# Mutating a nanobody against a CoA-binding protein

The starting design is a nanobody (VHH) modelled against a mostly helical surface of a CoA-binding protein from an unclassified member of the Bacteroidota/Chlorobiota group. All structures and binding effects described here come from prediction, not laboratory testing.

Target sequence: MNEVEIMRNTKSFAIIGASAKEDSYGFKLVKSLTDVGYKVFPINPKYPDIYGLTTYNSTEDLPELPENIVLAMSAVNNLKVLNSLQKFKSSNIWLPPECWNDELVNKAVEMNLNILKDLCPIGTYLKLNFELKKENN

Starting nanobody: EVQLVESGGGLVQAGGSLRLFCAASGFTISGDNLAWLRQAPGKRREWVALINPTGYTLYADSVKDRFTISRDNAKNTVSLQMNSLKPEDTAIYFCARPAPGEEVLWGQGTQVTVSS

The two are predicted to dock like this:
């Protein structure tokens, strides 16, 4: 499975660890993916909205099943929410650089989640943006 | 008219450093993805550094930890700091703005030559 092909064909992202702090990785994820046309569901109970988007307390509150879930917190904090992803086996679970450790990855594999280890959707979109002349489907 | 103009290329000894600049005119870069690419003699053009509007960066493995892409939206410029240069970094370096579904906007290129 090629992550660039996923980015080409996917439409939605939930961001666990989204943030309204403009210098944060969580804000950069929300803004970057929204600005290029993806549907984004920010998740953080501390904020009612981020970048003008309704922000959700948890994955249980989402209005639809996202095609992608990004775990954008520390590995320790991501591990605390991992069990809540039990029913998202059809979603791609992105574990960006610095957001995972071996314990998190092993648990996600045991749960049969589709993980994308050490990959960030922003970087993957940048590769897609410069790789191809995809003009027709 | 819309254009990108590179500068800062030249001859440098291996192990040295060089900083490239790219000035945009006719448009504001603040909302754009921007890139540095390079083309060595007899080779395909390859991307070396990418940056999005939020400042998120991505590097080719061959230049990671040696090159740094930066943007200055106030000056309407993007730059490439190149450290620990090697002879294999010798190439014409291009600044680019992608346009999905349209042609990529390219600069004219600037030559970087790294001698042993």
């Amino acid at each position: 499975m090629n992550e660039v092909e996923i980015m080409r064909n996917t439409k939605s992202f939930a961001i666990i660890g989204a943030s309204a702090k403009e210098d944060s990785y969580g804000f950069k994820l929300v803004k970057s993916l929204t600005d290029v046309g993806y549907k984004v569901f920010p998740i953080n109970p501390k904020y009612p909205d981020i970048y003008g988007l309704t922000t959700y307390n948890s994955t249980e509150d989402l209005p639809e099943l996202p095609e992608n879930i990004v775990l954008a917190m520390s590995a320790v904090n991501n591990l605390k929410v991992l069990n809540s992803l039990q029913k998202f086996k059809s979603s791609n679970i992105w574990l960006p650089p610095e957001c995972w450790n071996d314990e998190l990855v092993n648990k996600a594999v045991e749960m049969n989640l589709n993980i994308l280890k050490d990959l960030c959707p922003i970087g993957t979109y940048l590769k897609l943006n410069f790789e191809l002349k995809k003009e027709n489907n | 008219e819309v254009q990108l103009v590179e500068s800062g290329g030249g001859l440098v000894q291996a192990g040295g450093s060089l900083r490239l600049f790219c000035a945009a005119s006719g448009f504001t870069i603040s909302g754009d993805n921007l890139a540095w690419l390079r083309q060595a003699p007899g080779k395909r053009r390859e991307w070396v550094a990418l940056i999005n509007p939020t400042g998120y960066t991505l590097y080719a493995d061959s230049v990671k930890d040696r090159f740094t892409i930066s943007r200055d939206n106030a000056k309407n410029t993007v730059s490439l700091q190149m450290n620990s240069l090697k002879p294999e970094d010798t190439a014409i370096y291009f600044c680019a703005r992608p346009a999905p579904g349209e042609e990529v906007l390219w600069g004219q290129g600037t030559q970087v030559t790294v001698s042993s």

Numbering runs sequentially along each chain, without an antibody scheme. The nanobody lies along the target's helix from Ile122 to Phe130, and its CDR2 also reaches a second helix spanning Tyr25 to Ser32. Nanobody residues Ala35 (CDR1) and Pro98 (CDR3) meet target Phe130, while framework Trp47 rests on target Lys127.

Each step mutates the incumbent, the best nanobody so far, and is judged against it.

## Step 1: N52K/T54Y

Problem: In CDR2, Asn52 hydrogen-bonds to target Ser32 and touches Ile122 and Leu126, while Thr54 lies against target Lys28 and Lys31. What happens when both grow larger?

Solution: The pair is predicted to be severely damaging and is dropped. No reliable binding pose emerges. Crowding is plausible, but this variant cannot separate the two mutations.

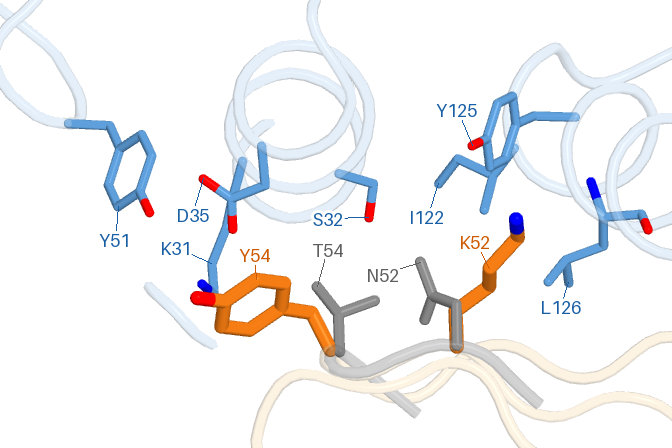
N52K/T54Y overlaid on the earlier pose near Lys31, Ser32 and Leu126, with old side chains gray, new ones orange and target residues blue. The close-ups each come from a single predicted structure, whose polar contacts are dashed; the text counts only contacts that most of the models share.

## Step 2: T54Y

Problem: How does tyrosine alone fare in place of Thr54, beside the target's Lys28 and Lys31?

Solution: It comes out behind in the prediction, so threonine stays. Tyr54 touches target Lys31 and Ser32 and hydrogen-bonds to Asp35, but leaves Lys28. Elsewhere, target Phe130 trades the nanobody's Ala35 and Leu50 for Leu37 and Trp106, and Trp47 loses target Lys127. The bulky ring seems to gain its bond at the expense of more distant packing.

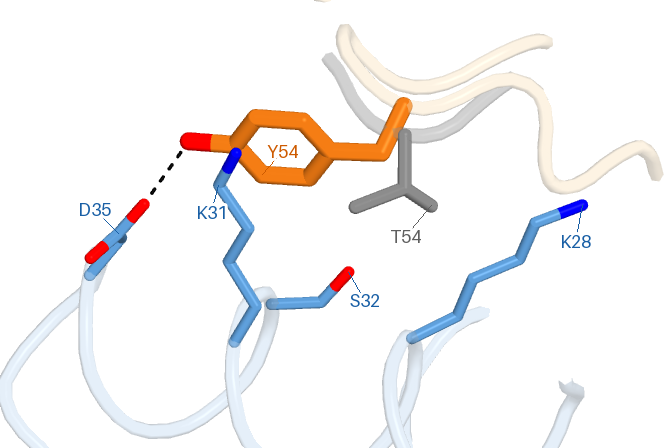
T54Y with target Lys28, Lys31, Ser32 and Asp35.

## Step 3: N52R/Y56H

Problem: Asn52 bonds to target Ser32, and its CDR2 neighbor Tyr56 nestles against target Tyr25, Cys120, Ile122 and Gly123. What do arginine and histidine do here?

Solution: This variant is expected to be a much weaker binder and is set aside. Its placement is uncertain. Arginine may be too long, or histidine too small and polar, or both.

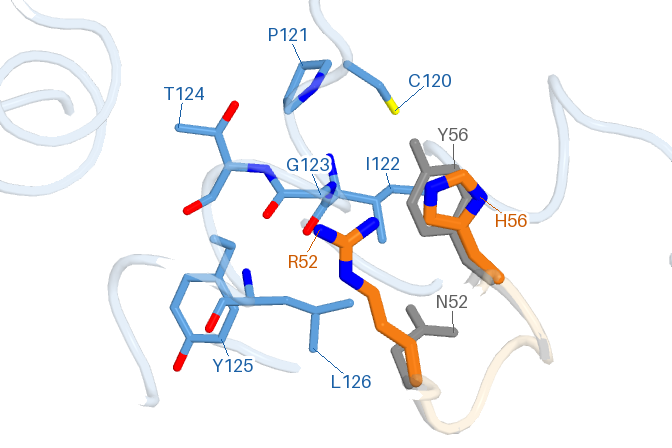
N52R/Y56H overlaid on the earlier pose near target Cys120, Ile122, Gly123 and Leu126.

## Step 4: N52L

Problem: Besides bonding to target Ser32, Asn52 touches the nonpolar Ile122 and Leu126. Does a hydrophobic residue of similar size suit the site?

Solution: Leucine is predicted to destabilize the complex greatly, and Asn52 remains. The model finds no convincing pose. Leucine cannot hydrogen-bond through its side chain, which suggests that the polar link to Ser32 matters.

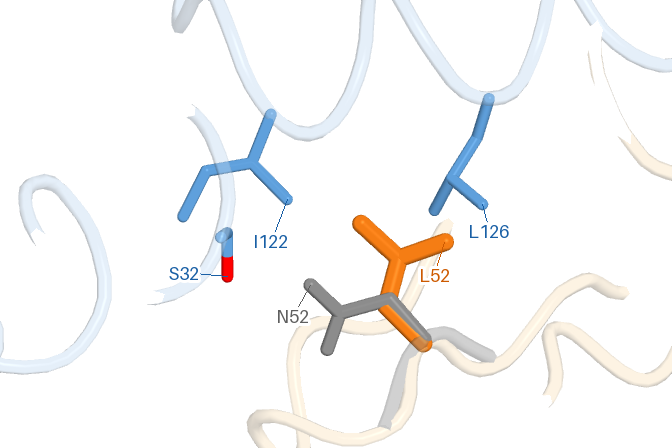
N52L overlaid on the earlier pose beside target Ser32, Ile122 and Leu126.

## Step 5: L50V

Problem: Leu50 in CDR2 presses against target Leu126, Lys127 and Phe130. What follows from shortening it to valine?

Solution: The variant falls far behind in the prediction and is not kept. It has no dependable pose. Valine probably reaches too little of this hydrophobic patch.

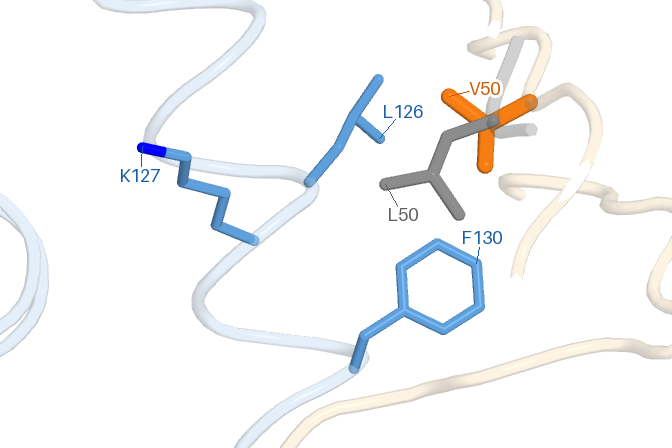
L50V with target Leu126, Lys127 and Phe130.

## Step 6: A99P

Problem: Ala99 in CDR3 has no lasting contact with the target. What does proline do there?

Solution: Proline is predicted to be advantageous, and the variant becomes the incumbent. Pro99 touches target Lys133, and its backbone hydrogen-bonds to target Asn129. The ring restricts backbone motion and may hold the loop in a useful shape.

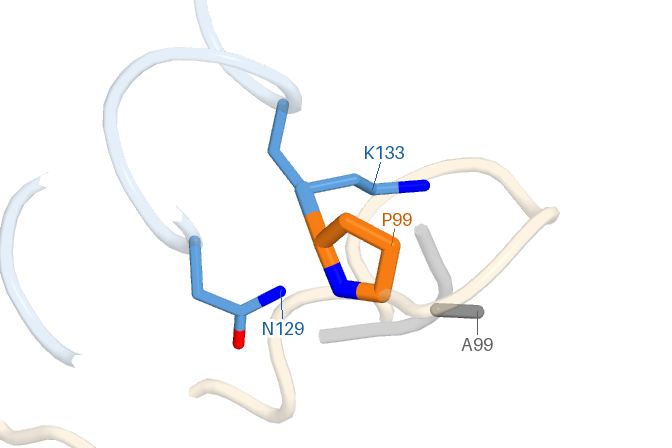
A99P with target Asn129 and Lys133.

## Step 7: N33D

Problem: Asn33 in CDR1 touches target Leu126 and hydrogen-bonds to Asn129. How does its negatively charged counterpart compare?

Solution: Aspartate is predicted to stabilize the complex and joins Pro99 in the incumbent. The contacts are unchanged, so they do not explain the gain. A carboxylate may accept a stronger hydrogen bond, or suit a surface bearing several lysines.

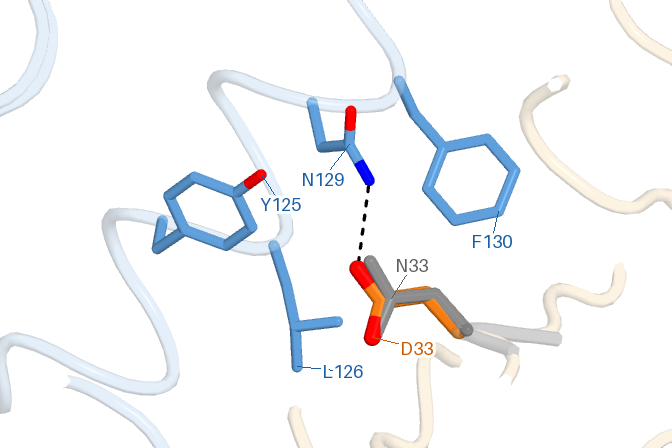
N33D with target Tyr125, Leu126, Asn129 and Phe130.

## Step 8: Y56S

Problem: Tyr56 covers target Tyr25, Cys120, Ile122 and Gly123. What happens with serine, which offers a hydroxyl without the ring?

Solution: A far weaker binder is expected, so tyrosine stays. The nanobody can no longer be placed with confidence. The broad ring probably fills space over the tiny Gly123 that serine leaves empty.

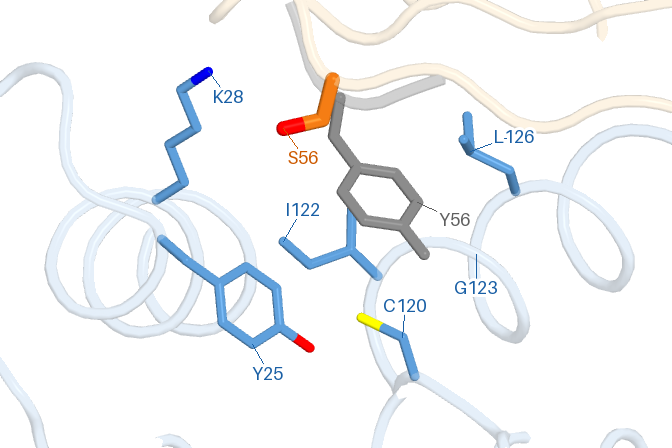
Y56S overlaid on the earlier pose near target Tyr25, Cys120, Ile122 and Gly123.

## Step 9: L58R

Problem: Leu58 in CDR2 lies on target Gly123 and Lys127. How does arginine fare?

Solution: The mutation is predicted to be highly damaging and is discarded. No trustworthy pose results. Arginine likely spoils a close nonpolar fit while bringing positive charge up to Lys127.

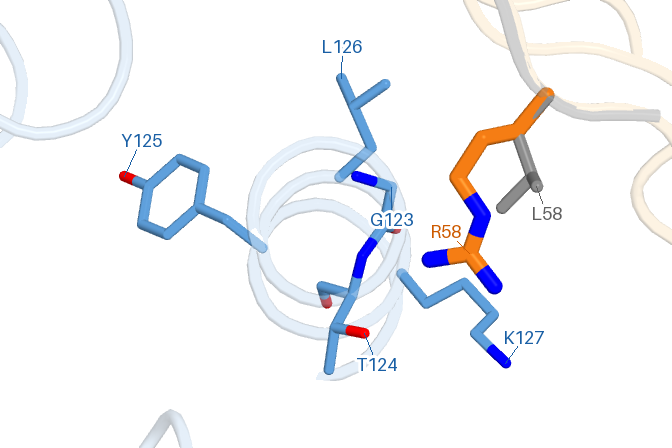
L58R overlaid on the earlier pose beside target Gly123, Leu126 and Lys127.

## Step 10: L50F

Problem: Leu50 meets target Leu126, Lys127 and Phe130. What is the effect of a larger, aromatic side chain?

Solution: Phenylalanine comes out far behind in the prediction, leaving Leu50 in place. The binding pose is unresolved. Since valine also loses, this spot appears to select for shape as well as hydrophobicity.

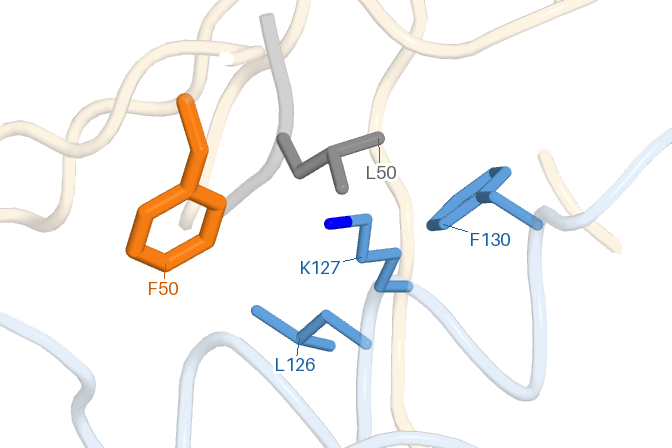
L50F with target Leu126, Lys127 and Phe130.

## Step 11: L50V

Problem: The incumbent now carries Asp33 and Pro99. How does valine fare in this setting, replacing Leu50 against target Leu126, Lys127 and Phe130?

Solution: It is again expected to be a weaker binder, though less drastically, and is not adopted. Val50 keeps Leu126 and Phe130 but misses Lys127, while the nanobody's Tyr56 picks up Leu126. The improved background may cushion the lost reach.

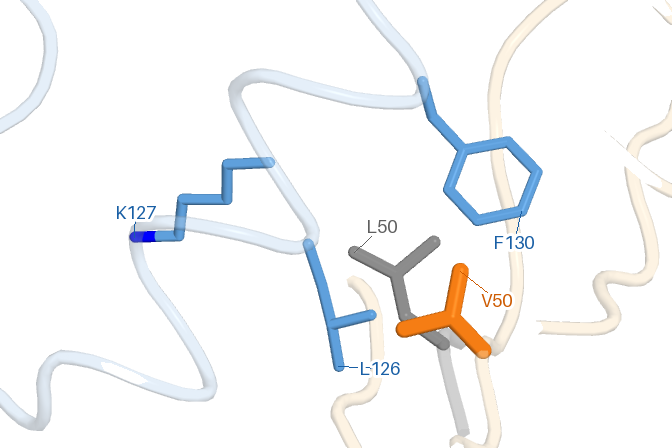
L50V beside target Leu126, Lys127 and Phe130.

## Step 12: T54G

Problem: Thr54 rests on target Lys28 and Lys31. What follows from removing its side chain?

Solution: Glycine is predicted to destabilize the complex sharply, so threonine is retained. Gly54 only grazes Lys28. Lost packing and a looser loop could both contribute. Together with the tyrosine result, this points to a compact side chain here.

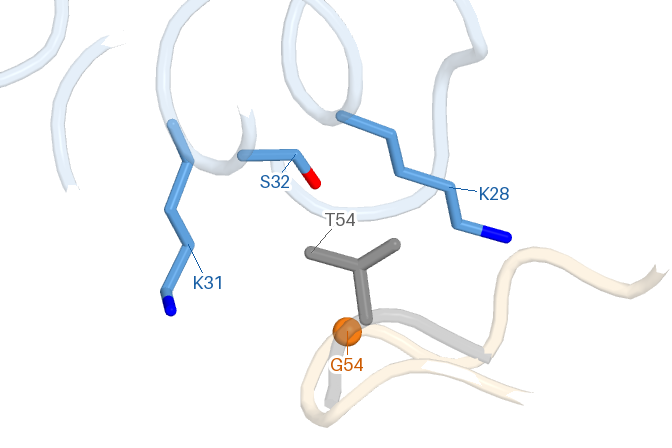
T54G with target Lys28, Lys31 and Ser32.

## Step 13: L58I/P99E

Problem: Leu58 touches target Gly123 and Lys127, and in the incumbent the backbone of Pro99 hydrogen-bonds to target Lys133. What do isoleucine and glutamate do together?

Solution: The pair comes out ahead in the prediction, and both mutations enter the incumbent alongside Asp33. Ile58 keeps leucine's contacts and adds target Leu126, whereas Glu99 has no persistent partner. Either extra packing or added negative charge could be responsible.

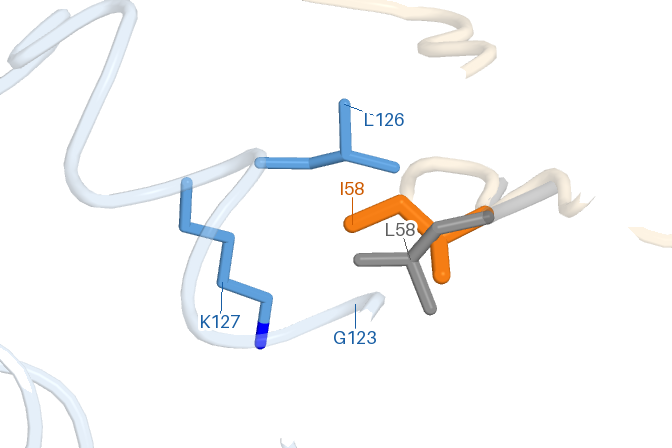
L58I with target Gly123, Leu126 and Lys127.

## Step 14: D33S

Problem: Asp33 now touches target Leu126 and Phe130 and hydrogen-bonds to Asn129. How does a shorter, neutral hydrogen-bonding residue compare?

Solution: Serine is predicted to be very damaging, and Asp33 stays. The model yields no credible pose. Neutral asparagine does support one in the starting design, so serine's short reach is probably part of the cost.

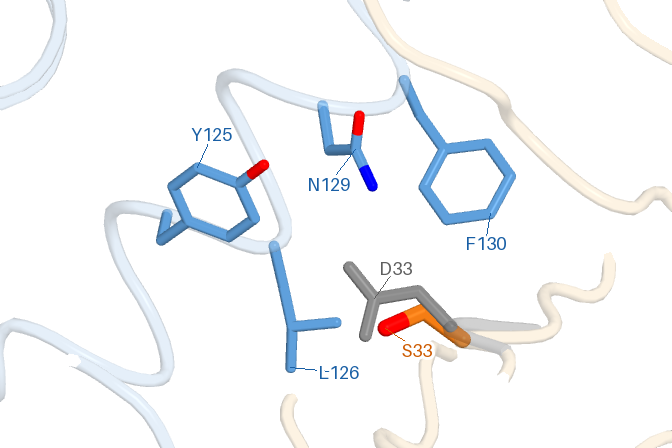
D33S overlaid on the earlier pose near target Leu126, Asn129 and Phe130.

## Step 15: I58L

Problem: Ile58 contacts target Gly123, Leu126 and Lys127. What happens if leucine returns while Glu99 remains?

Solution: The reversal is predicted to be tolerated, with essentially no change, and the incumbent keeps Ile58. Leu58 loses Leu126 at no evident cost, which suggests that P99E supplies most of the gain in step 13. Contacts do not explain that benefit, although longer-range attraction to target lysines might.

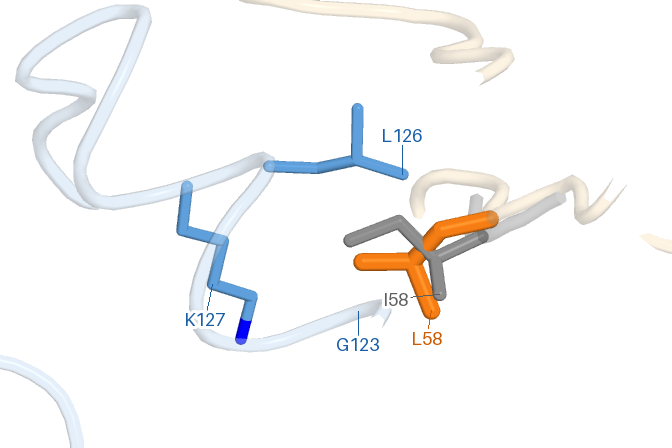
I58L with target Gly123, Leu126 and Lys127.

## Step 16: N52R

Problem: Asn52 bonds to target Ser32 beside Ile122 and Leu126. What does arginine do without an accompanying mutation?

Solution: The prediction puts it far behind, and asparagine is kept. No well-defined pose appears. Arginine can donate hydrogen bonds but is probably too long for this site. Given the leucine and lysine variants too, the position seems to need both modest size and polarity.

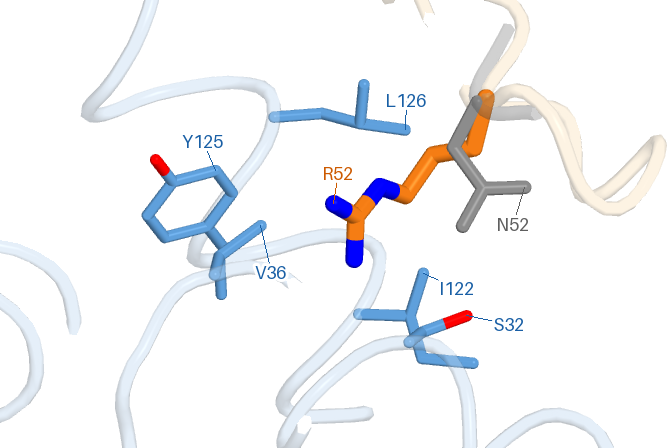
N52R overlaid on the earlier pose near target Ser32, Ile122 and Leu126.

## Step 17: A35Y/L50I

Problem: Ala35 in CDR1 touches target Phe130, as does Leu50, which also meets Leu126 and Lys127. How do tyrosine and isoleucine fare together?

Solution: The combination is expected to be a much weaker binder and is rejected. The nanobody shifts, with Tyr35, Leu37 and Trp47 against target Phe130 and Ile50 retaining only Leu126. Asp33 loses Phe130 and its bond to Asn129, and Asn52 leaves Ile122. Tyrosine's bulk or isoleucine's branching could cause the displacement, but neither is tested alone.

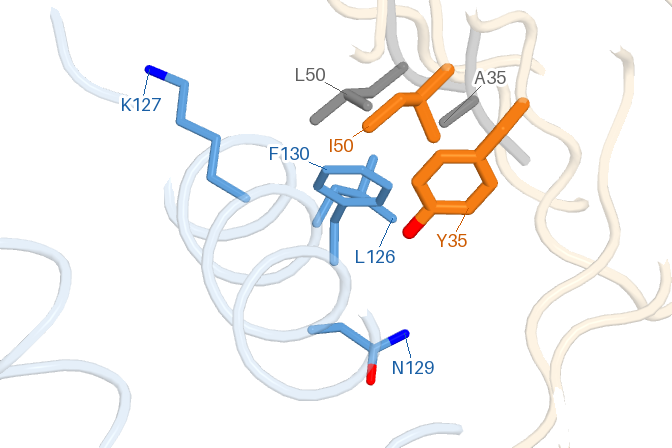
A35Y/L50I with target Leu126, Lys127, Asn129 and Phe130.

## What this target wants

The best design comes from step 13 and carries N33D/L58I/A99E relative to the start. It is expected to be a far stronger binder than the starting nanobody, and its interface is predicted with confidence.

Final nanobody: EVQLVESGGGLVQAGGSLRLFCAASGFTISGDDLAWLRQAPGKRREWVALINPTGYTIYADSVKDRFTISRDNAKNTVSLQMNSLKPEDTAIYFCARPEPGEEVLWGQGTQVTVSS

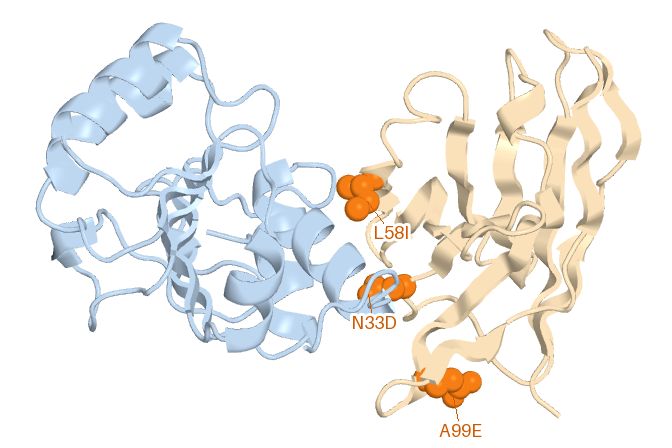
The whole final complex, with the target pale blue, the nanobody pale orange and side chains that differ from the start as orange spheres.

The predictions favor a closely fitted CDR2. Leu50 suits the patch formed by target Leu126, Lys127 and Phe130, and Asn52 supplies a short polar link to target Ser32. Compact Thr54 fits against target Lys28 and Lys31, aromatic Tyr56 covers target Ile122 and Gly123, and either leucine or isoleucine serves at position 58.

Outside CDR2, they favor aspartate at position 33, bonded to target Asn129, and apparently glutamate at 99, despite its lack of a steady partner. The nanobody's Ala35, Leu37, Trp47 and Pro98 add packing, though their individual importance is untested. So is the effect of framework Arg44, which sits near the like-charged target Lys133.

The predictions disfavor long, positive side chains at 52 and 58, leucine at 52, shrinking 33 or 56 to serine, and either enlarging or trimming 50 and 54. Extra bulk at 35 is suspect, though it is seen only alongside another mutation.